Target: Metal-binding protein, from a Synergistaceae bacterium
Target sequence: MSLIYTTEIKIVSVPLEVMFEKYYEPERFLSYCKECPSYGKVWSCPPGVPDTVRYLSGYTTMHLVAVKVIYDNQTIKFSKTISPADLNSLMDSSYGKVKEAMRETLLAVRNLNTSCIAIAAGECKICNQCTRVENKPCRFPDRSLYSFSALGFDLSKVSNDILDIPVLWEKKGLPEYIVALSALITK
Starting binder, a 67-residue minibinder: NIEMVIKIRIPHPDDERGELVADIEVRSKKPGEPERVRRGRELVDPGKMHLVARRELFQAFEEILRD

This is the structural model for those sequences.
């Protein structure tokens, strides 16, 4: 049974200088990351991420990408009546597939434009268990991407202020929409 | 600043013929150029809606990086 949803994609190009000036809070977001189960266990997460200012040195533009997955009222109501496991399956078959497509696109574009840096919409989930746990090199270094939060950017503020997409929080079931932020960074 | 908005909508989600039609609208605004609008409609397998998004996003970045 396939879930039906609407997808909206918004891309806004912003000077990287503005991103550092208004949305970069590395100490605050590092403290949030320390509370995450993946902290120290995934190469794309702290403490193993590079210094953001140095990592992005020489770049000028961030092309912000918001992917908004929108559910209809019937789906939202249904989502409130199912188990957490079934809710995860519902999200995986809708939002999760779109996030995967987004990641595949950014990697494909970066591979054709090798000077670009791609920013993921969340932690790396390529491997069942990241080699970080054993302190071994990443198995797929060309596919590993850092996220906004890992690099110290406030993605909720960016989504709200630049993209006009407030991030929704729902304790039970699906919100009206789920938004994923990623980016491509160019010289 | 470049801005692009891609909307992939299903105006007929309960089509009894077992087919879904996706309406695609791409609006783009580049500095020094008027807004461009492209529209399309296509039949979509409900399990493959994410592939429409993948295609449109890739095309969007091709346009952005061309400049």
């Amino acid at each position: 049974m396939s879930l039906i949803y609407t997808t909206e994609i918004k891309i806004v190009s912003v000077p990287l200088e503005v991103m550092f000036e208004k949305y970069y809070e590395p100490e605050r977001f590092l403290s949030y990351c320390k509370e995450c189960p993946s902290y120290g266990k995934v190469w794309s997460c702290p403490p193993g991420v590079p210094d953001t200012v140095r990592y992005l040195s020489g770049y000028t533009t961030m092309h912000l990408v918001a992917v908004k997955v929108i559910y209809d009222n019937q789906t939202i109501k249904f989502s409130k009546t199912i188990s957490p496991a079934d809710l995860n399956s519902l999200m995986d078959s809708s939002y999760g597939k779109v996030k995967e497509a987004m990641r595949e696109t950014l990697l494909a574009v970066r591979n054709l434009n090798t000077s670009c840096i791609a920013i993921a919409a969340g932690e790396c989930k390529i491997c069942n268990q990241c080699t970080r746990v054993e302190n071994k090199p990443c198995r797929f270094p060309d596919r590993s991407l850092y996220s906004f939060s890992a690099l110290g950017f406030d993605l909720s503020k960016v989504s709200n202020d630049i993209l006009d997409i407030p991030v929704l929080w729902e304790k039970k079931g699906l919100p009206e929409y789920i938004v994923a932020l990623s980016a491509l960074i160019t010289k | 600043n470049i801005e692009m908005v891609i909307k992939i909508r299903i105006p007929h989600p309960d089509d009894e013929r077992g087919e879904l039609v996706a309406d695609i609208e791409v609006r783009s605004k580049k500095p020094g150029e008027p807004e461009r609008v492209r529209r399309g409609r296509e039949l979509v397998d409900p399990g493959k809606m994410h592939l429409v998004a993948r295609r449109e996003l890739f095309q969007a970045f091709e346009e952005i990086l061309r400049d």

The structures and the changes in binding described here are all computed: they are what a model predicts, not what anyone has observed.

## Arg9Thr, Leu57Asn, Leu65Tyr

Problem: Do Arg9Thr, Leu57Asn and Leu65Tyr together sacrifice binding strength? In the starting binder, strand residue Arg9 lies against the target's Thr6. On the helix, Leu57 fills a greasy patch formed by the target's Ile9, Ile11, Val65, Met102 and Thr105, and Leu65 meets its Asn113 and Leu184.

Solution: Yes, a large share of the predicted strength is sacrificed, and the starting binder remains the running best. The model no longer finds a placement it trusts, so no new contacts can be read. Putting polar Asn57 into an apolar patch is a likely contributor, but the three mutations are not separated.

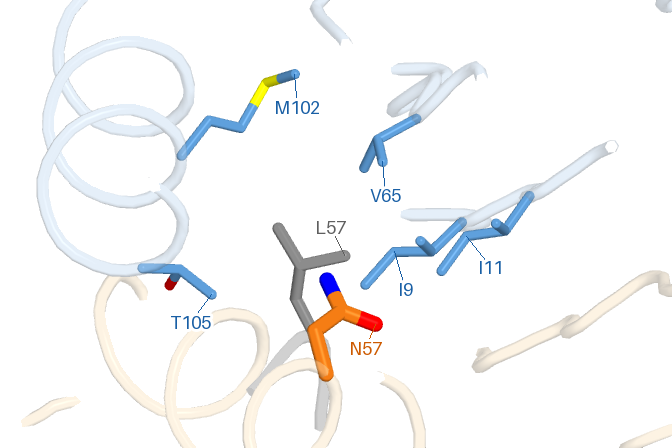
Close-up of Leu57Asn, with the old side chain in gray, the new one in orange and the target's Ile9, Ile11, Val65, Met102 and Thr105 in blue. Dashes in these pictures mark polar contacts in a single prediction; the text follows the consensus of the predictions, so the two can differ.

## Glu3Ala, Ile8Val, Leu65Phe

Problem: Say whether Glu3Ala, Ile8Val and Leu65Phe, made together, hurt or help the binder's binding to the target. Glu3 rests on the target's Val12, Ile8 pairs backbone to backbone with its Thr7, and Leu65 touches its Asn113 and Leu184.

Solution: They hurt, and by a wide margin in the prediction; the running best is unchanged. Ala3 has only a faint contact with the target's Ile11, while Val8 keeps the backbone pairing. Phe65 actually gains neighbours, the target's Val109 and Thr186. Losing the charged Glu3 may matter, but the contacts do not settle which mutation does the harm.

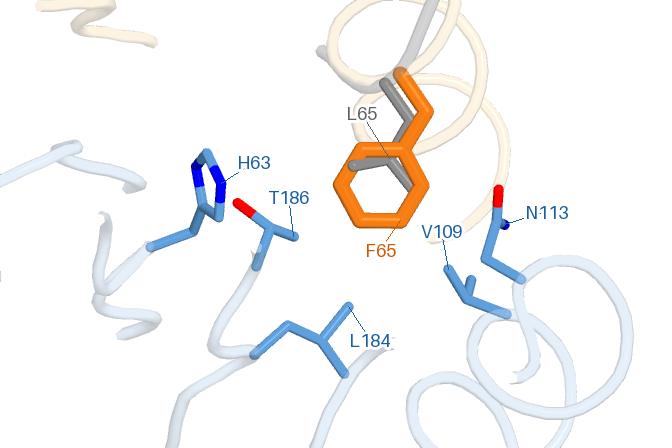
Close-up of Leu65Phe with the target's His63, Val109, Asn113, Leu184 and Thr186.

## Met4Ile

Problem: I'm sorry to bother you, but could you say whether Met4Ile is a favourable change for binding the target? Met4 sits in the binder's first strand, joined to the target's Ile11 by a backbone-to-backbone hydrogen bond.

Solution: Yes, favourable: binding is predicted to improve, and Ile4 is carried forward in the new running best. The hydrogen bond to the target's Ile11 is the same as before, so the listed contacts do not explain the gain. One possibility is that Ile, branched close to the backbone, suits a strand better than flexible Met.

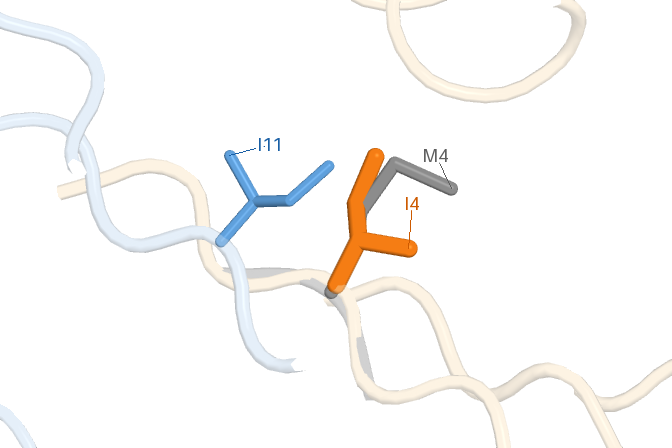
Close-up of Met4Ile with the target's Ile11.

## Lys7His, Ala53Asn, Ile64Leu

Problem: How do Lys7His, Ala53Asn and Ile64Leu together change affinity for the target? Strand residue Lys7 lies along the target's Glu8. Helix residue Ala53 just grazes its Thr7 and Ile9, and Ile64, further along the helix, covers its Ile11 and His63.

Solution: They probably lower it, and the running best stays. His7 and Asn53 form hydrogen bonds to the target's Thr6 and Thr7, but Leu64 loses Ile11. The strand pairing also slips: Ile2 now bonds to the target's Ile11 and Ile4 to its Ile9, and the salt bridge from Glu3 to the target's Lys10 disappears. The new polar contacts seem not to repay that disruption, though no single mutation can be blamed.

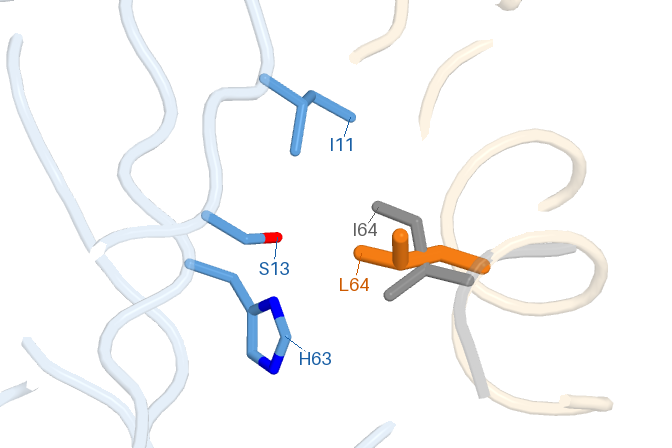
Close-up of Ile64Leu with the target's Ile11, Ser13 and His63.

## Ile4Phe, His50Met, Ile64Asn

Problem: Do Ile4Phe, His50Met and Ile64Asn together sacrifice binding strength? Ile4 holds the backbone bond to the target's Ile11, His50 on the helix lies over its Lys97, Val98 and Ala101, and Ile64 covers its Ile11 and His63.

Solution: Yes, heavily, according to the prediction, so the running best stands. The whole binder shifts on the target. Phe4 keeps its backbone bond and adds side-chain contact with Ile11, but Met50 retains only Ala101 and Asn64 has no lasting contact. Swapping apolar Ile64 for polar Asn is a plausible part of the loss, not a proven one.

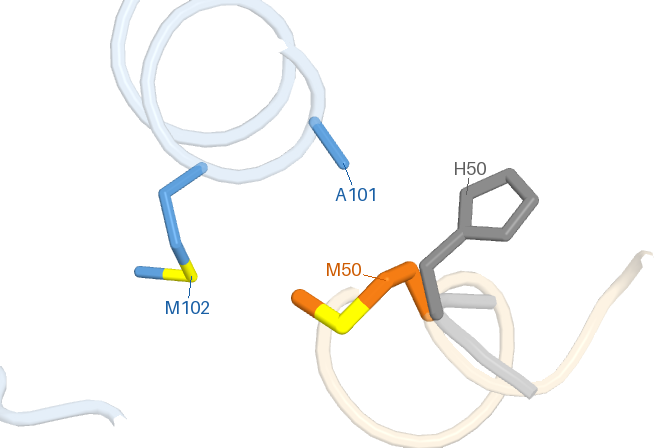
Close-up of His50Met, with the old binder laid onto the new pose and the target's Ala101 and Met102 shown.

## Ala60Met

Problem: Say whether Ala60Met hurts or helps the binder's binding to the target. Ala60 is a small helix residue that only brushes the target's Ile11.

Solution: It hurts, with a large predicted loss, and the running best does not change. Met60 makes the same slight contact with Ile11, while Ile10, in a distant loop, loses the target's Ile4. These contacts hardly account for so big a drop; perhaps the longer side chain is simply too bulky here.

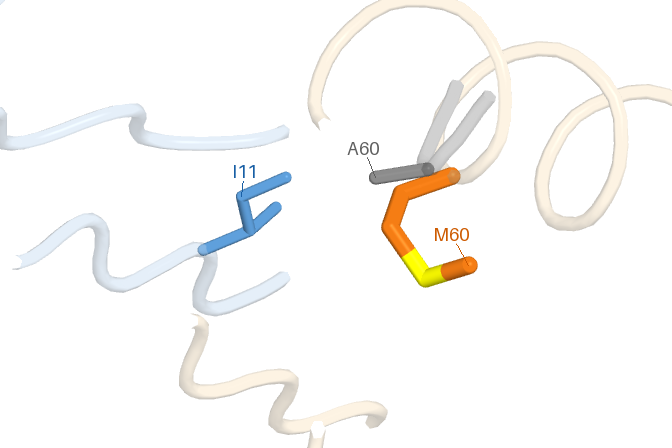
Close-up of Ala60Met with the target's Ile11.

## Asn1His, Pro13Val, Phe61Trp

Problem: I'm sorry to bother you, but could you say whether Asn1His, Pro13Val and Phe61Trp are, as a set, favourable for binding the target? Asn1 lies on the target's Ser13 and Pro13 on its Ile4. Phe61, on the helix, reaches its Ile11, Val65, Leu106, Val109 and Leu184.

Solution: Neutral; predicted binding is about the same, and the running best is kept. The His1 side chain bonds to the backbone of the target's Ser13, Val13 still covers Ile4, and Trp61 adds His63 to Phe's contacts. Elsewhere, Val5 loses the target's Lys10 and Leu65 its Leu184, so gains and losses may roughly cancel.

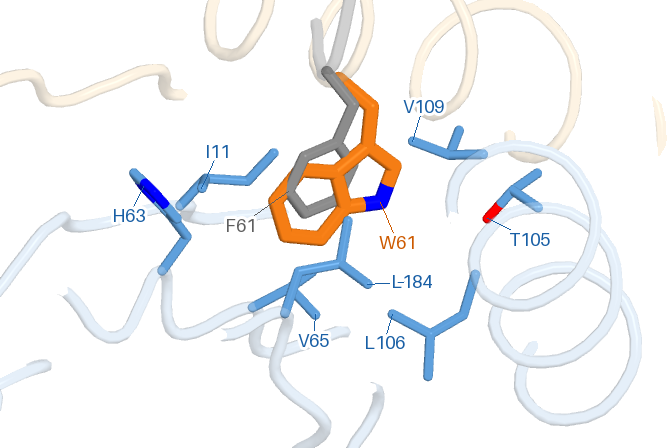
Close-up of Phe61Trp with the target's Ile11, His63, Val65, Thr105, Leu106, Val109 and Leu184.

## Ile2Leu

Problem: How does Ile2Leu change affinity for the target? Ile2, near the start of the chain, pairs backbone to backbone with the target's Ser13.

Solution: It probably leaves it unchanged, and Ile2 stays in the running best. Leu2 makes the same backbone bond, and the backbone of Gly47 gains one to the target's Ser2. The two side chains are alike in size and greasiness, which fits the flat result.

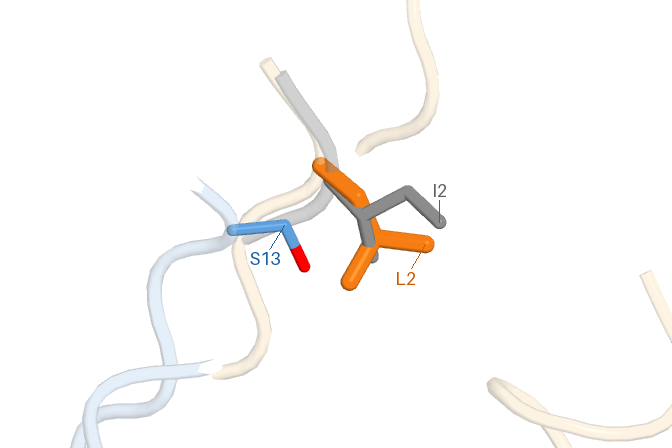
Close-up of Ile2Leu with the target's Ser13.

## Phe61Tyr

Problem: Does Phe61Tyr sacrifice binding strength? Phe61 sits among the target's Ile11, Val65, Leu106, Val109 and Leu184.

Solution: No, strength is predicted to be preserved, though not improved, so the running best keeps Phe61. Tyr61 holds all of those contacts, touches His63 and forms a side-chain hydrogen bond to that residue's backbone. Leu65, however, lets go of the target's Leu184, which may offset the new bond.

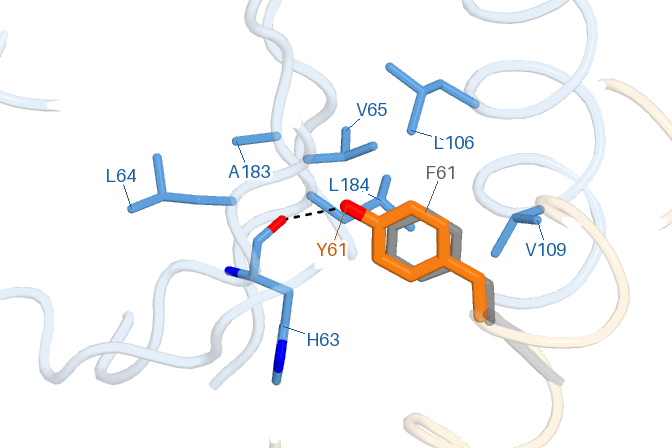
Close-up of Phe61Tyr with the target's His63, Leu64, Val65, Leu106, Val109, Ala183 and Leu184.

## Phe58Leu

Problem: Say whether Phe58Leu hurts or helps the binder's binding to the target. Phe58, on the helix, spreads over the target's Thr105, Ala108, Val109 and Leu112.

Solution: Neither; the prediction is about level, and the running best retains Phe58. The smaller Leu58 keeps only Thr105. Both residues are apolar, which may be enough here, but the contacts alone would have suggested a loss.

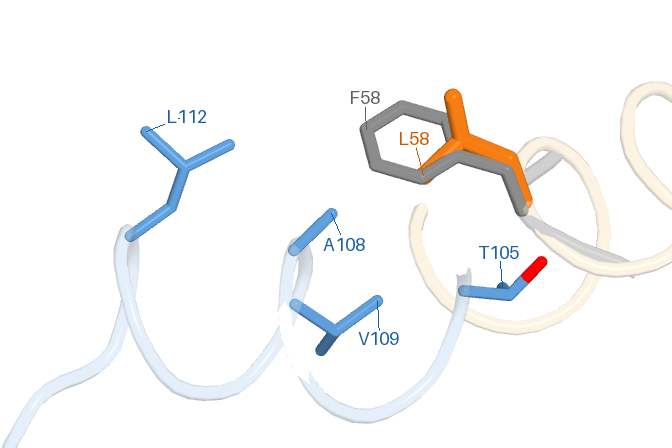
Close-up of Phe58Leu with the target's Thr105, Ala108, Val109 and Leu112.

## Pro46Val

Problem: I'm sorry to bother you, but could you say whether Pro46Val is a favourable change for binding the target? Pro46 is a loop residue in light contact with the target's Ser2.

Solution: Neutral, neither favourable nor harmful in the prediction, and the running best is unchanged. Val46 sits more firmly on Ser2, but a modest apolar contact with a polar residue probably adds little.

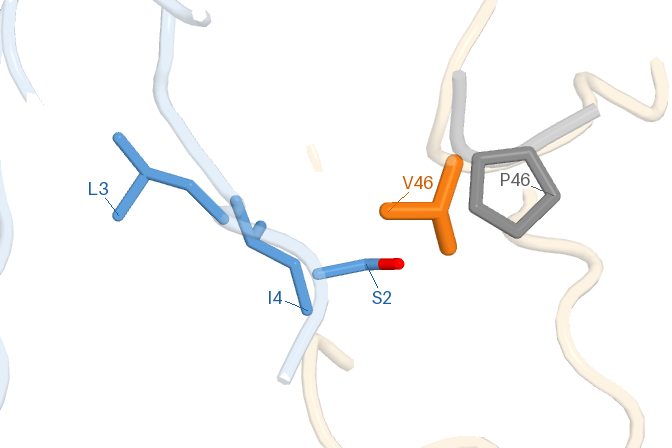
Close-up of Pro46Val with the target's Ser2, Leu3 and Ile4.

## Leu20Ser

Problem: How does Leu20Ser change affinity for the target? Leu20, in the binder's second strand, lightly touches the target's Ile4.

Solution: It probably lowers it, so Leu20 stays in the running best. Ser20 has no lasting contact with the target. Ile10 also loses Ile4, and Arg54 loses Ala101. A small polar side chain is likely a poor partner for greasy Ile4.

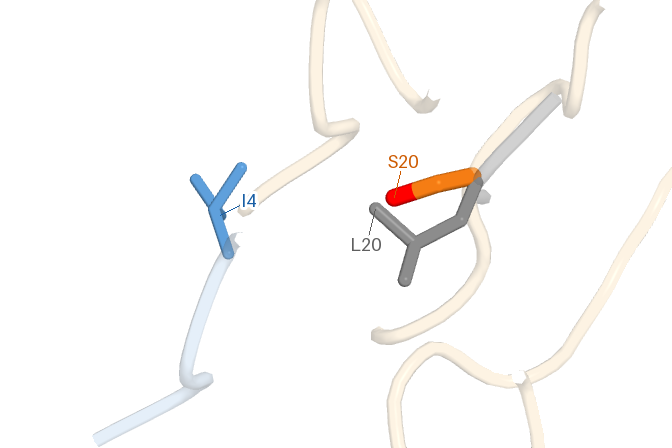
Close-up of Leu20Ser with the target's Ile4.

## Phe61Leu

Problem: Does Phe61Leu sacrifice binding strength? Phe61 is again the residue facing the target's Ile11, Val65, Leu106, Val109 and Leu184.

Solution: No, predicted strength is preserved, and with no gain the running best still has Phe61. The smaller Leu61 gives up Val65 and Leu106. Meanwhile Glu62 gains a hydrogen bond to the target's Asn113, and Leu65 reaches its Cys116, which may compensate.

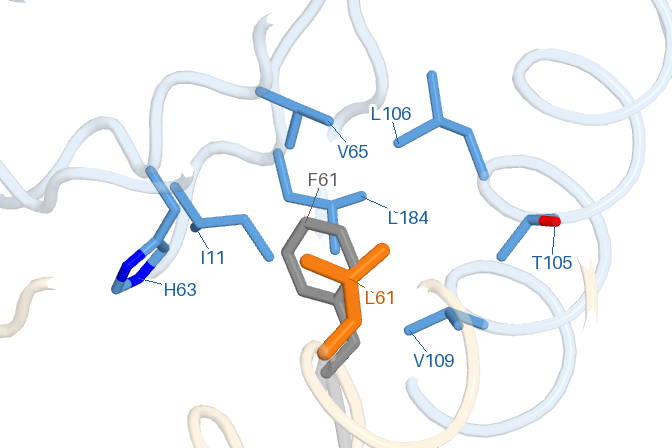
Close-up of Phe61Leu with the target's Ile11, His63, Val65, Thr105, Leu106, Val109 and Leu184.

## Ile8Lys

Problem: Say whether Ile8Lys hurts or helps the binder's binding to the target. Ile8, in the first strand, pairs backbone to backbone with the target's Thr7.

Solution: It hurts, with a large predicted loss, and the running best keeps Ile8. The Lys8 side chain bonds to the backbone of the target's Leu3, but the pairing with Thr7 is gone. Ile2 and Ile4 slip to the target's Ile11 and Ile9. A long, charged side chain seems unwelcome at this point in the strand.

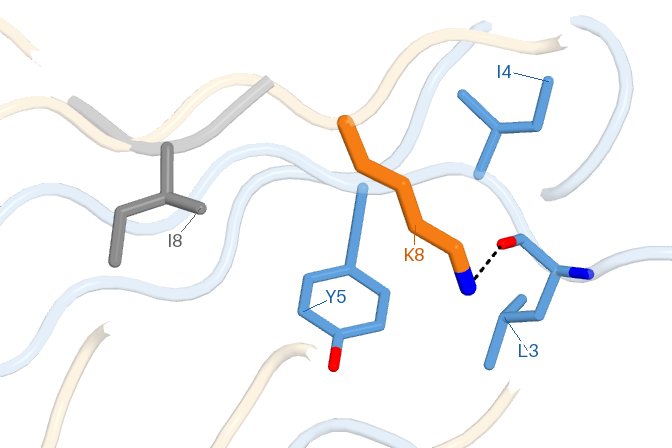
Close-up of Ile8Lys, with the old binder laid onto the new pose and the target's Leu3, Ile4 and Tyr5 shown.

## Ala53Met, Arg54Ala, Phe61Leu

Problem: I'm sorry to bother you, but could you say whether Ala53Met, Arg54Ala and Phe61Leu are, together, favourable for binding the target? Ala53 grazes the target's Thr7 and Ile9, Arg54 covers its Ala101 and forms a salt bridge with its Glu104, and Phe61 holds its usual apolar group.

Solution: Yes, favourable: binding is predicted to improve, and all three mutations join Ile4 in the new running best. Met53 now reaches the target's Thr7, Ile9, Val67, Val98, Ala101 and Met102. Ala54 gives up the salt bridge, and Leu61 keeps Ile11 and Val109. Since Phe61Leu alone is neutral, the gain probably depends on the other two, perhaps on Met53's larger apolar surface, but they are not tested apart.

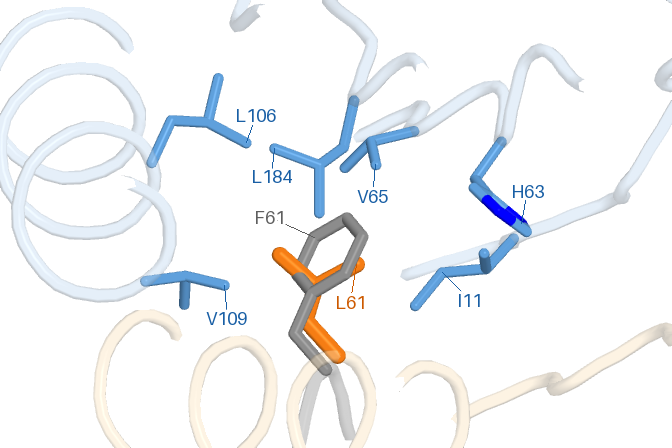
Close-up of Phe61Leu with the target's Ile11, His63, Val65, Leu106, Val109 and Leu184.

## Ile64Tyr

Problem: How does Ile64Tyr change affinity for the target? Ile64 covers the target's Ile11 and His63 near the end of the helix.

Solution: It probably lowers it, and the running best keeps Ile64. Tyr64 holds both contacts and adds hydrogen bonds to the target's Ser13 and His63. But Ile10, Leu20 and Pro46 all lose its Leu3. Why is not clear from the contacts; Tyr's extra size may disturb the fit.

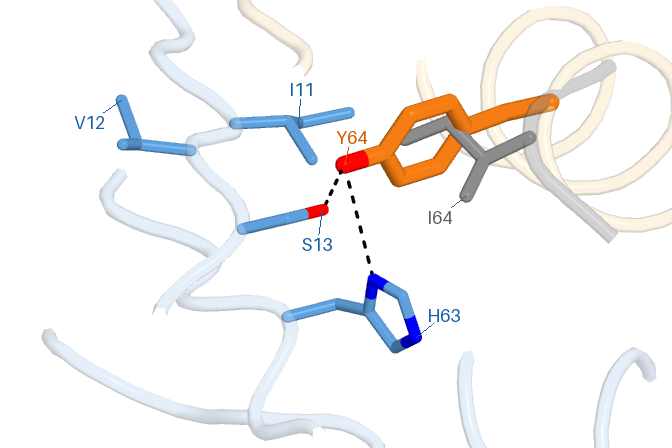
Close-up of Ile64Tyr with the target's Ile11, Val12, Ser13 and His63.

## The overall best

The overall best carries Met4Ile, Ala53Met, Arg54Ala and Phe61Leu, and is predicted to bind far better than the starting binder.

Final binder: NIEIVIKIRIPHPDDERGELVADIEVRSKKPGEPERVRRGRELVDPGKMHLVMARELFQALEEILRD

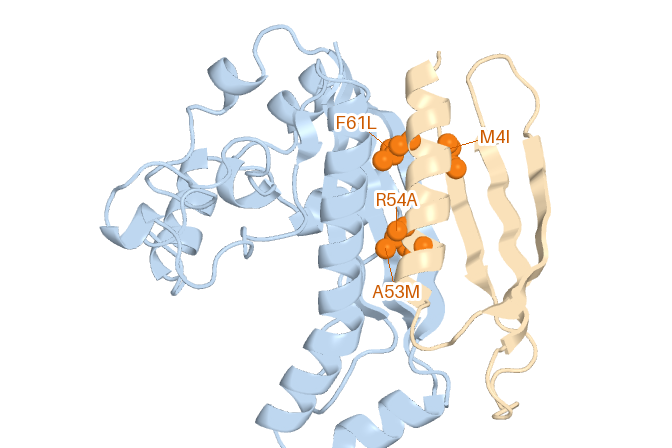
The whole final complex, with the target in pale blue, the binder in pale orange and the side chains that differ from the start as orange spheres.

## What this target wants from a binder

The predictions favor a first strand that pairs cleanly with the target's Thr7, Ile9, Ile11 and Ser13. Ile suits position 4, Ile or Leu serves at 2, and Lys at 8 is best avoided. Keeping Glu3 near the target's Lys10 and Lys7 near its Glu8 makes sense by charge, though changes there were tried only in company.

The helix should offer apolar side chains. Leu57 sits in the greasy centre, and Met53 appears to extend it. Position 61 is forgiving: Phe, Tyr and Leu score alike, and Trp does no evident harm within its set. Position 58 accepts Phe or Leu. Position 64 is stricter: Ile is favored over Tyr, and the sets containing Leu or Asn there also do worse. Position 60 should stay small.

At the edge, Leu20 is preferred to Ser, while position 46 takes Pro or Val. Above all, avoid polar groups in greasy contacts, bulk where the helix runs close, and any new hydrogen bond that comes at the cost of the strand pairing.